# Designing a minibinder against an ArsR family regulator

This site on an ArsR family transcriptional regulator poses a problem of mixed chemistry. Alanines, leucines and a tyrosine lie among acidic and basic side chains, so a binder must cover nonpolar surface without stranding charges away from water.

Target sequence: MAYFDDMTEQEIRQNKAIRGYIVRALAKGNQNSLLVRQITNALLADNLITVPDISKQLSYLEDGGYIEFTDKRATAYNAYRRDAVIQLTKAGVDLVEGTRDDPGVDV

Starting binder: SNRLYQSDLGFQLDMYLDHRERQNPGVAGPVAKARALAEEAVAKIEALDLSEEERQRREREAFAQVRGEFEAFVRAQ

Predicted complex (target, then binder):
């Protein structure tokens, strides 16, 4: 019981941390934008992920209204393969700047 | 800094330092020092007008050293 709870809690914290990492990374990019490949490679280099797939985190952030894909055909699922660019929305900037709070994103 | 954001390796180093500081605000001093060392290294490499392959090799070496120095600064704290 406690073993399962600890693992689940750590996974939730990891997801929040990765989402925060993504929005902070975008804030460093020109016009608050970066290639999904750049963010994914940075996460891999820091051992925060083990496979080059952040589609669930991108879907979460897109559903929350914090990021957009600039390519009309890009989705969270194909963004890495399509070398998609993502950009912070106004709400995403507010989140990074701390004027907006979301418990699912540990900025 | 903007100088680090000009290459994927510089961006990766900056995100590494950013993440370390988010995990532990107490390493802000070492982070600032590591950024300064990395920016200085990039400036020296830019002055050599190297090919892209040689630039990436020099950056990889310099940033590995900066990571090591960062960890040493943290231990000394």
């Amino acid at each position: 019981m406690a073993y399962f709870d600890d693992m689940t809690e750590q996974e939730i914290r990891q997801n929040k941390a990765i989402r925060g990492y993504i929005v902070r990374a975008l804030a460093k990019g020109n016009q608050n934008s970066l290639l999904v490949r750049q963010i994914t490679n940075a996460l891999l280099a820091d051992n925060l992920i083990t496979v080059p797939d952040i589609s669930k985190q991108l879907s979460y952030l897109e559903d929350g209204g914090y990021i957009e894909f600039t390519d009309k055909r890009a989705t969270a699922y194909n963004a890495y393969r399509r070398d998609a660019v993502i950009q912070l929305t106004k709400a995403g900037v507010d989140l990074v700047e701390g004027t907006r709070d979301d418990p699912g994103v540990d900025v | 800094s903007n100088r680090l954001y000009q290459s994927d390796l510089g961006f990766q180093l900056d995100m590494y330092l950013d993440h370390r500081e988010r995990q532990n605000p107490g390493v802000a001093g070492p982070v600032a020092k590591a950024r300064a060392l990395a920016e200085e290294a990039v400036a020296k490499i830019e002055a050599l007008d190297l090919s892209e392959e040689e630039r990436q090799r020099r950056e990889r070496e310099a940033f590995a050293q900066v990571r090591g120095e960062f960890e040493a600064f943290v231990r000394a704290q």

All structures and changes in binding described here were computed, and none was checked by experiment. Mutations always refer to the 77-residue binder, and target residues are labelled as such. Each trial began from the best design so far and was compared with it.

## Trial 1

M15V/R22D changed two residues in helix 1. M15 had rested against target Y21, A25 and K28, while R22 touched target R24 and hydrogen-bonded to the backbone of target V107. Predicted affinity fell sharply, and the pair was discarded. The binder could no longer be placed reliably, leaving no contacts to show which mutation was responsible.

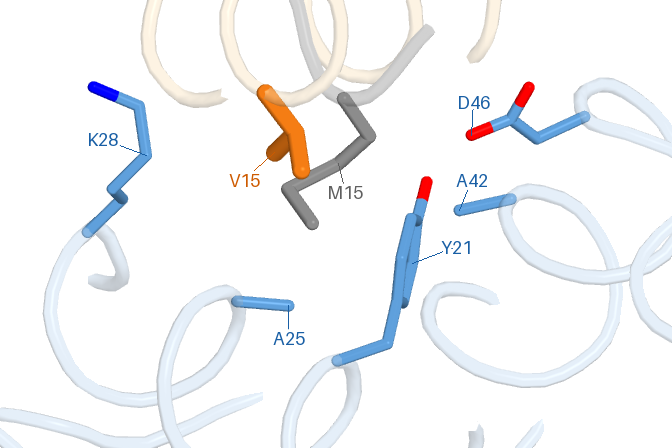
M15V near target Y21, A25 and K28, with the old side chain gray, the new one orange and target residues blue. Each close-up shows one of several predicted models, with close polar atoms joined by dashes; the text counts only contacts that most of the models share.

## Trial 2

H19R replaced a helix 1 histidine lying against target Y21 and L48. The modelled interface improved, and the mutation was kept. Arginine still touched target L48 and formed a salt bridge with target D46, probably because its long, positively charged side chain suits that carboxylate.

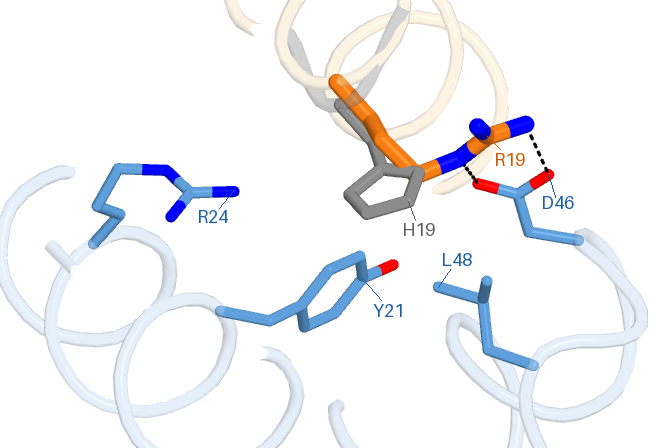
H19R with target Y21, D46 and L48.

## Trial 3

D18E/R22A altered two helix 1 charges. D18 had paired with target R24, and R22 now bound target D106 and the backbone at the target's C terminus. The result was expected to be a much weaker binder and was dropped. E18 bridged target R24 and K28, but A22 had no lasting partner. Either mutation could have contributed.

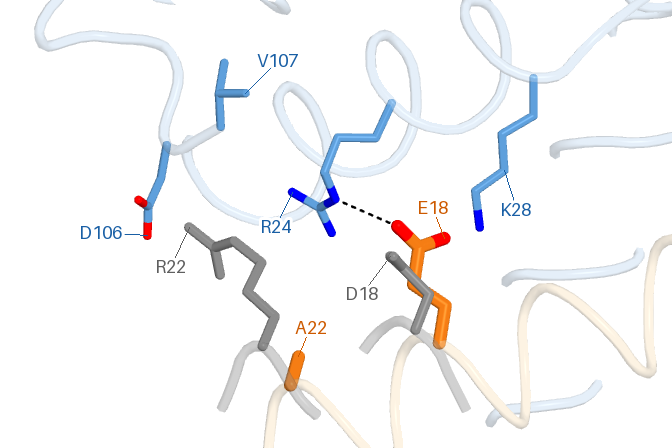
D18E/R22A with target R24, K28, D106 and V107.

## Trial 4

R22Y alone replaced the arginine touching target R24, D106 and V107. It was predicted to be harmful, so R22 stayed. Tyrosine held on to target V107, but the binder shifted, and salt bridges to target D106 and R24 disappeared, which may explain the decline.

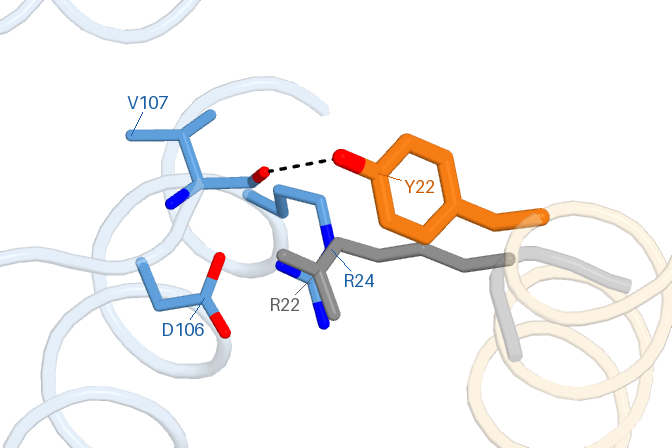
R22Y beside target R24, D106 and V107.

## Trial 5

Q12L/D18E/R19H/R20L spanned helix 1. Q12 had touched target A42 and A45, D18 target R24 and K28, and R19 target D46 and L48; R20 had no regular partner. The modelled interface deteriorated greatly, and the set was rejected. H19 lacked the salt bridge to target D46. Undoing trial 2 probably explains part of the loss.

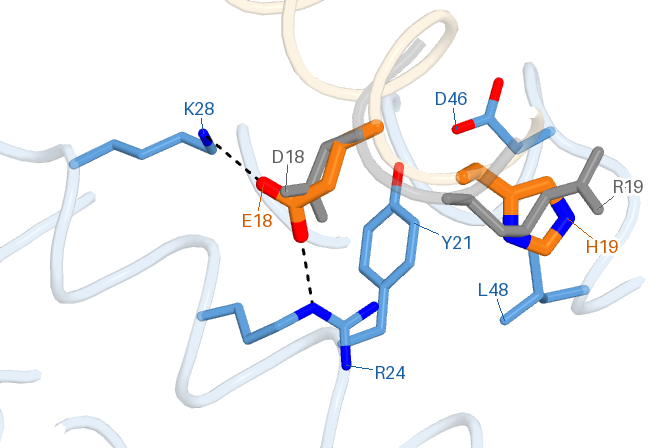
D18E/R19H among target R24, K28, D46 and L48.

## Trial 6

Y5W/Q12S replaced a loop tyrosine hydrogen-bonded to target K28 and the helix 1 glutamine against target A42 and A45. Predicted affinity rose, and both were carried forward. W5 only grazed target K28, and S12 still touched target A42. Binder F11, Y16 and F63 gained contacts with target Q38, D46 and A45, respectively, suggesting that the smaller serine let the helices settle closer.

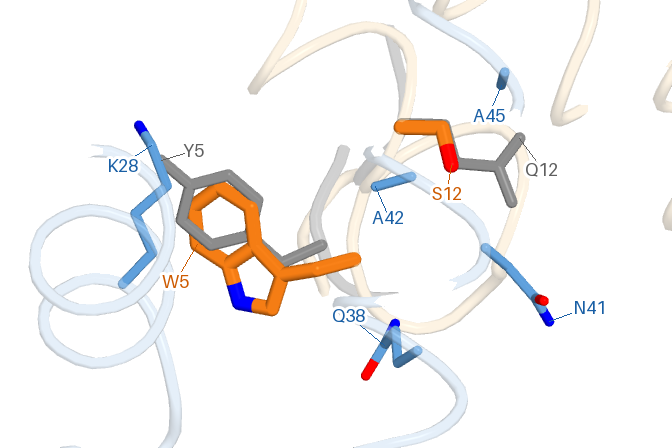
Y5W/Q12S with target K28, A42 and A45.

## Trial 7

Y16F/N24D changed a helix 1 tyrosine against target D46 and a loop asparagine with no lasting contact. The pair was predicted to be harmless but offered no gain and was not kept. F16 still met target D46, so the hydroxyl appeared dispensable.

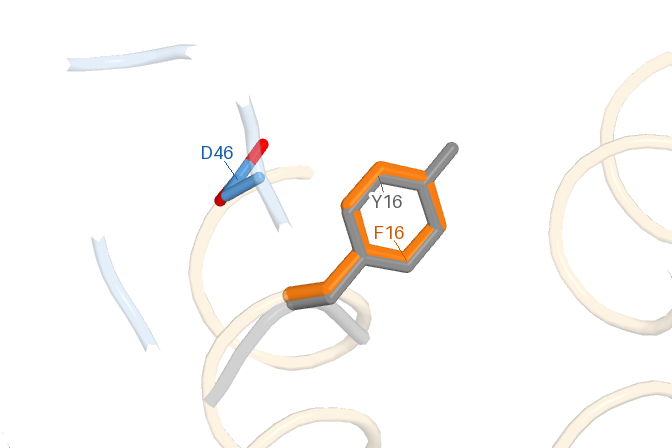
Y16F beside target D46.

## Trial 8

S12M/D18E/R19H/R67K came next. S12 had touched target A42, D18 and R19 had paired with target K28 and D46, and R67 in helix 3 had skimmed target A45 to N47. Predicted affinity fell steeply, and nothing was retained. M12 still touched target A42, while H19 again lost the salt bridge, a likely contributor that was not isolated here.

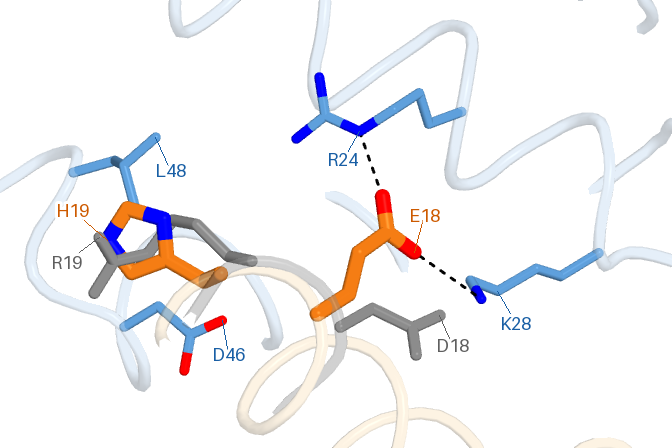
D18E/R19H near target R24, K28, D46 and L48.

## Trial 9

W5Y restored the loop tyrosine where tryptophan had brushed target K28. Predicted affinity was essentially unchanged, so W5 remained. Y5 lay against the same lysine. Since either ring served, Q12S probably supplied the gain in trial 6.

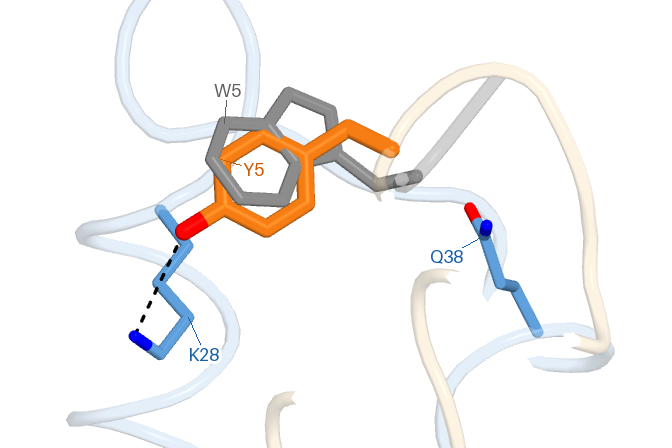
W5Y with target K28 and Q38.

## Trial 10

N2G/G10E/Y16F/F70Y altered the N-terminal loop and helices 1 and 3. Of the old residues, only Y16 had a steady contact, with target D46. This design was expected to be a stronger binder and became the best design so far.

The backbone of G2 hydrogen-bonded to those of target A27 and G29, binder R3 did likewise with target K28 and N30, and binder L4 leaned on target N30. Glycine's flexibility may have let the two chains align, although no trial separated it from the other mutations.

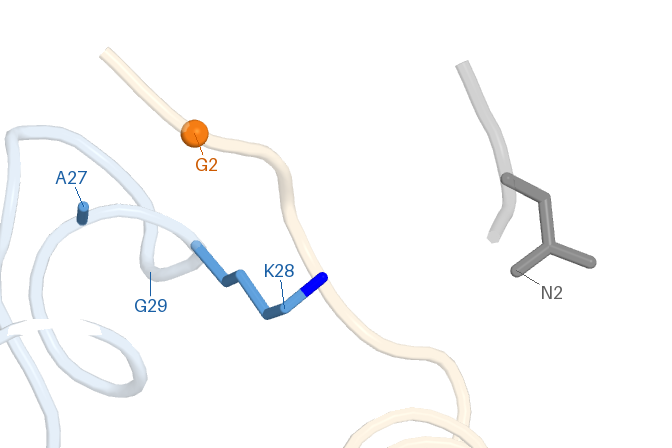
N2G near target A27, K28 and G29, with the old binder laid onto the new pose.

## Trial 11

In F16I/R19N/R22K/R67L, the old F16 and R19 had engaged target D46, R67 had grazed it, and R22 had touched target R24 and V107. The combination was predicted to be very harmful and was abandoned. K22 paired with target D106, and N19 hydrogen-bonded to target R24. These gains apparently could not offset losing the R19 salt bridge and much of the N-terminal backbone pairing.

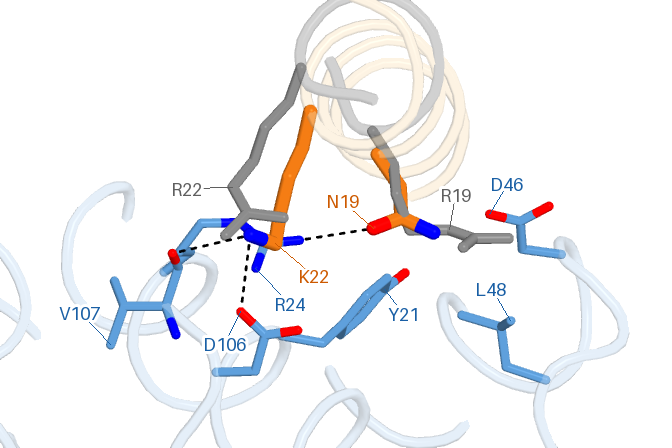
R19N/R22K among target Y21, R24, D46, D106 and V107.

## Trial 12

D8H replaced a helix 1 aspartate in glancing contact with target Q38 and N41. The modelled interface deteriorated, so D8 stayed. Histidine settled against target Q38, while binder G2 lost its hydrogen bond to target A27. The larger side chain may have disturbed the loop's fit.

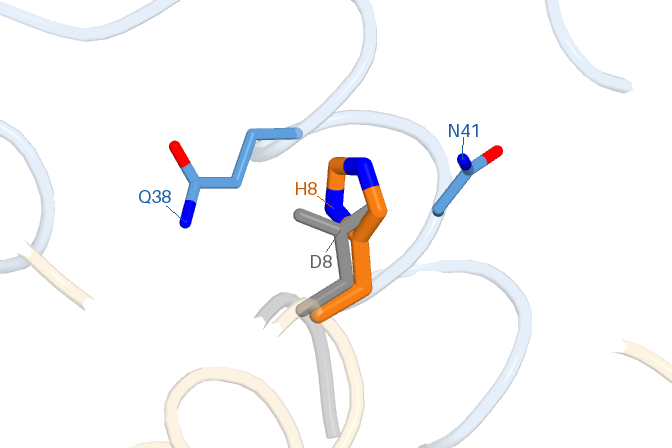
D8H beside target Q38 and N41.

## Trial 13

F11I/F63M exchanged two aromatic rings. F11 in helix 1 had nestled among target A25, L34, Q38 and A42, and F63 in helix 3 had covered target A45. A large fall in predicted affinity ruled the pair out. I11 reached only target L34 and Q38, M63 made no lasting contact, and the binder shifted, losing much of its backbone pairing. The replacements probably covered this surface less well.

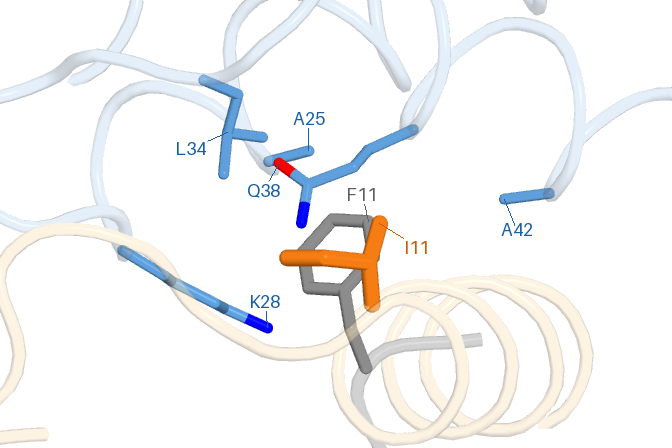
F11I among target A25, L34, Q38 and A42.

## Trial 14

F63L changed only the helix 3 ring on target A45. The variant was expected to be a weaker binder and was set aside. Leucine still touched that alanine, and binder R67 gained a hydrogen bond to its backbone. The contacts do not explain the loss, though a broad ring may cover alanine better.

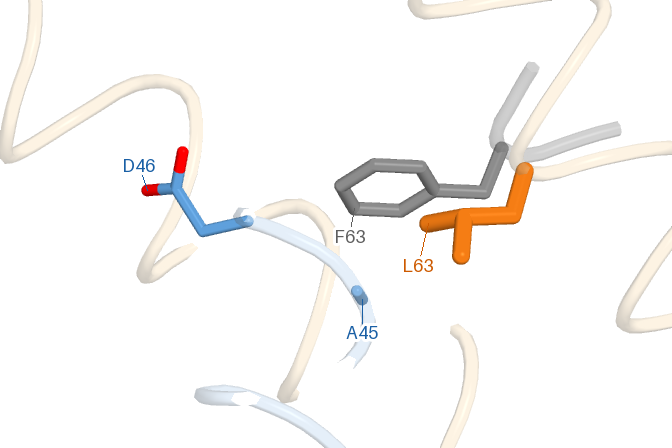
F63L with target A45 and D46.

## Trial 15

S12V/R20D/R22H/F63M replaced residues touching target A42, D46, V107 and A45, respectively. The modelled interface deteriorated severely, and none was kept. V12 touched target A42 and D46, but the other three lost contact, the binder moved, and its backbone pairing largely dissolved. Turning a salt-bridge partner of target D46 into an acid may have added repulsion.

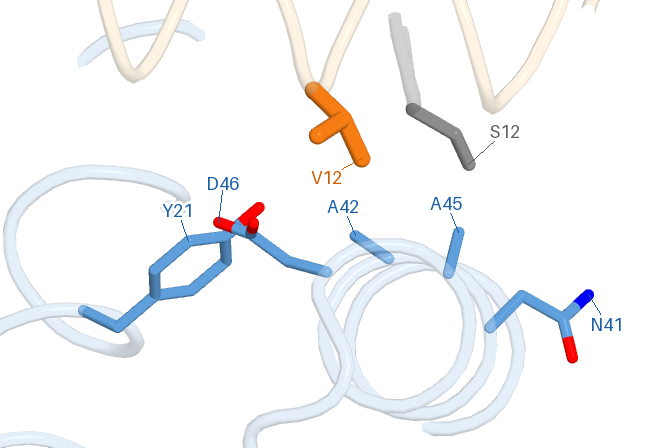
S12V near target A42, A45 and D46.

## Trial 16

R19V/R22G removed two helix 1 arginines. R19 had engaged target Y21, D46 and L48, and R22 target R24 and V107. Predicted affinity held about level, and the arginines stayed. V19 touched target Y21 and G22 had no partner, but binder R67 now paired with target D46. That substitute bridge may have compensated; neither arginine was indispensable in this setting.

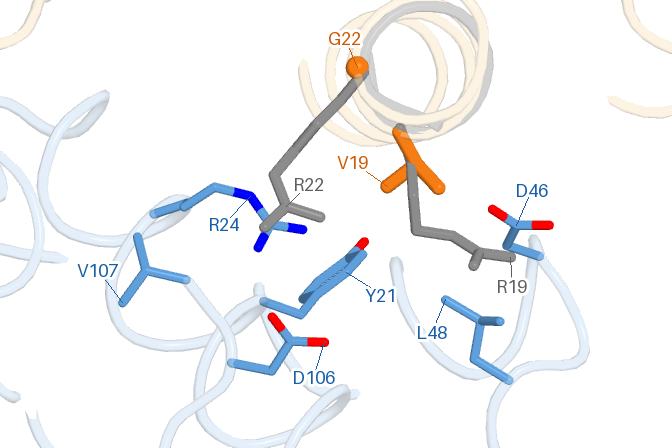
R19V/R22G with target Y21, R24, D46 and V107.

## Trial 17

R20M replaced a helix 1 arginine paired with target D46. It was predicted to be harmless, without a gain that would carry it forward. Methionine made no lasting contact, but binder R19 still paired with that aspartate, probably making a second bridge redundant.

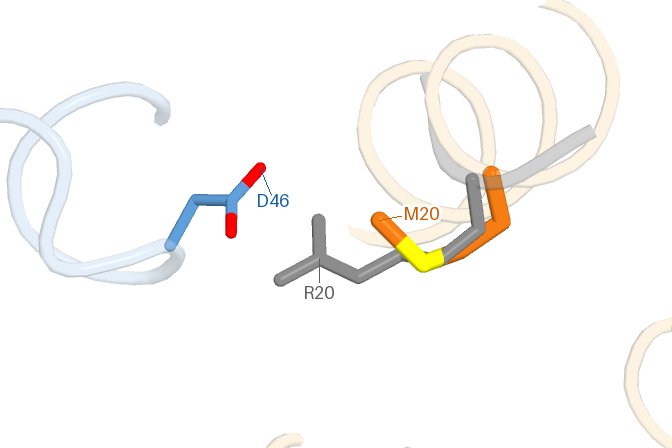
R20M near target D46.

## Trial 18

F16V/D18E changed the helix 1 residues resting on target D46 and paired with target K28. Predicted affinity fell, and both were dropped. V16 touched target A45 and D46, and E18 kept the salt bridge. Binder F63, however, left target A45, a possible cause that cannot be assigned to either mutation.

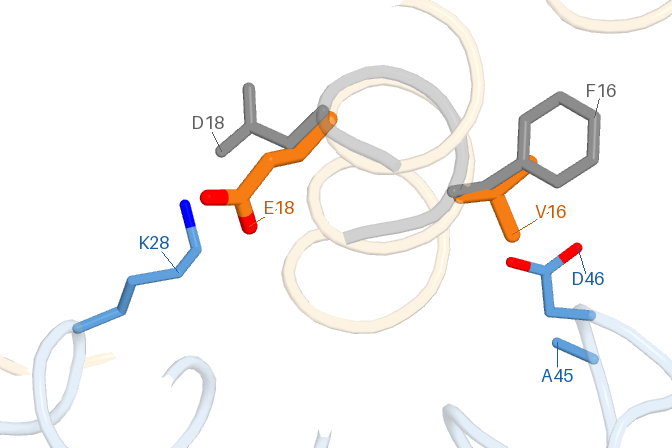
F16V/D18E with target K28, A45 and D46.

## Trial 19

W5Y/D18S altered two partners of target K28: loop residue W5 had hydrogen-bonded to its backbone, and D18 had paired with its charge. The modelled interface was about as good as before, so the design stood. Y5 lay against the lysine and S18 hardly reached it, but the salt bridge from binder D14 probably sufficed.

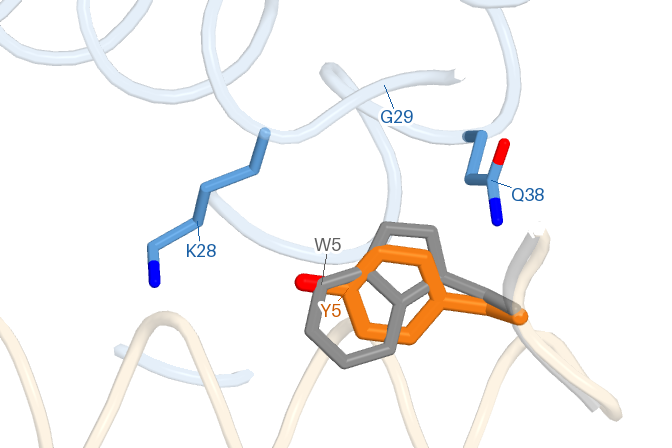
W5Y near target K28, G29 and Q38.

## The final design

The overall best came from trial 10 and carried N2G/Y5W/G10E/Q12S/Y16F/H19R/F70Y. Its interface was modelled with confidence, and it was expected to be a much stronger binder than the start.

Final sequence: SGRLWQSDLEFSLDMFLDRRERQNPGVAGPVAKARALAEEAVAKIEALDLSEEERQRREREAFAQVRGEYEAFVRAQ

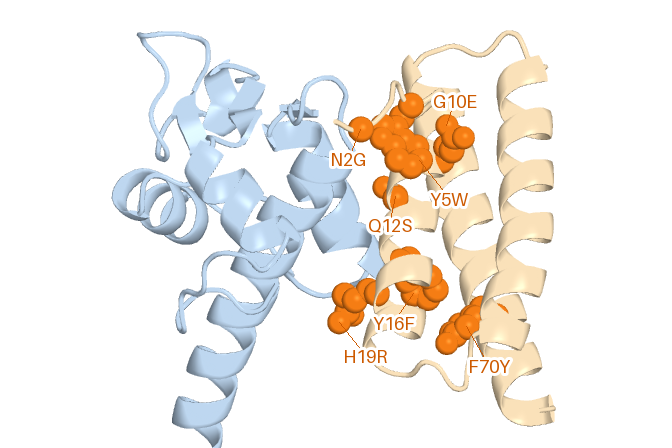
The final complex, with the target pale blue, the binder pale orange and side chains that differ from the start as orange spheres.

## What this target wants

The predictions favor a nonpolar core on helix 1, with binder F11 and M15 covering the patch around target A25, although neither was mutated alone. They also favor a small residue such as serine at binder position 12, and phenylalanine at 63 over target A45. Either aromatic ring tried served at binder positions 5 and 16. An N-terminal loop containing G2 paired with the backbone of target A27 to N30.

Around that core, the models favor complementary charges: an arginine for target D46, best supported at binder position 19, and an acid such as binder D14 for target K28. Additional salt bridges from binder D18 and R20 appeared optional.

The predictions argue against histidine at binder positions 8 and 19, and against giving up the rings at 11 and 63. D18E appeared only in losing combinations, so its own effect remains uncertain. Replacing binder R22 usually accompanied a predicted loss, but glycine was tolerated there alongside R19V.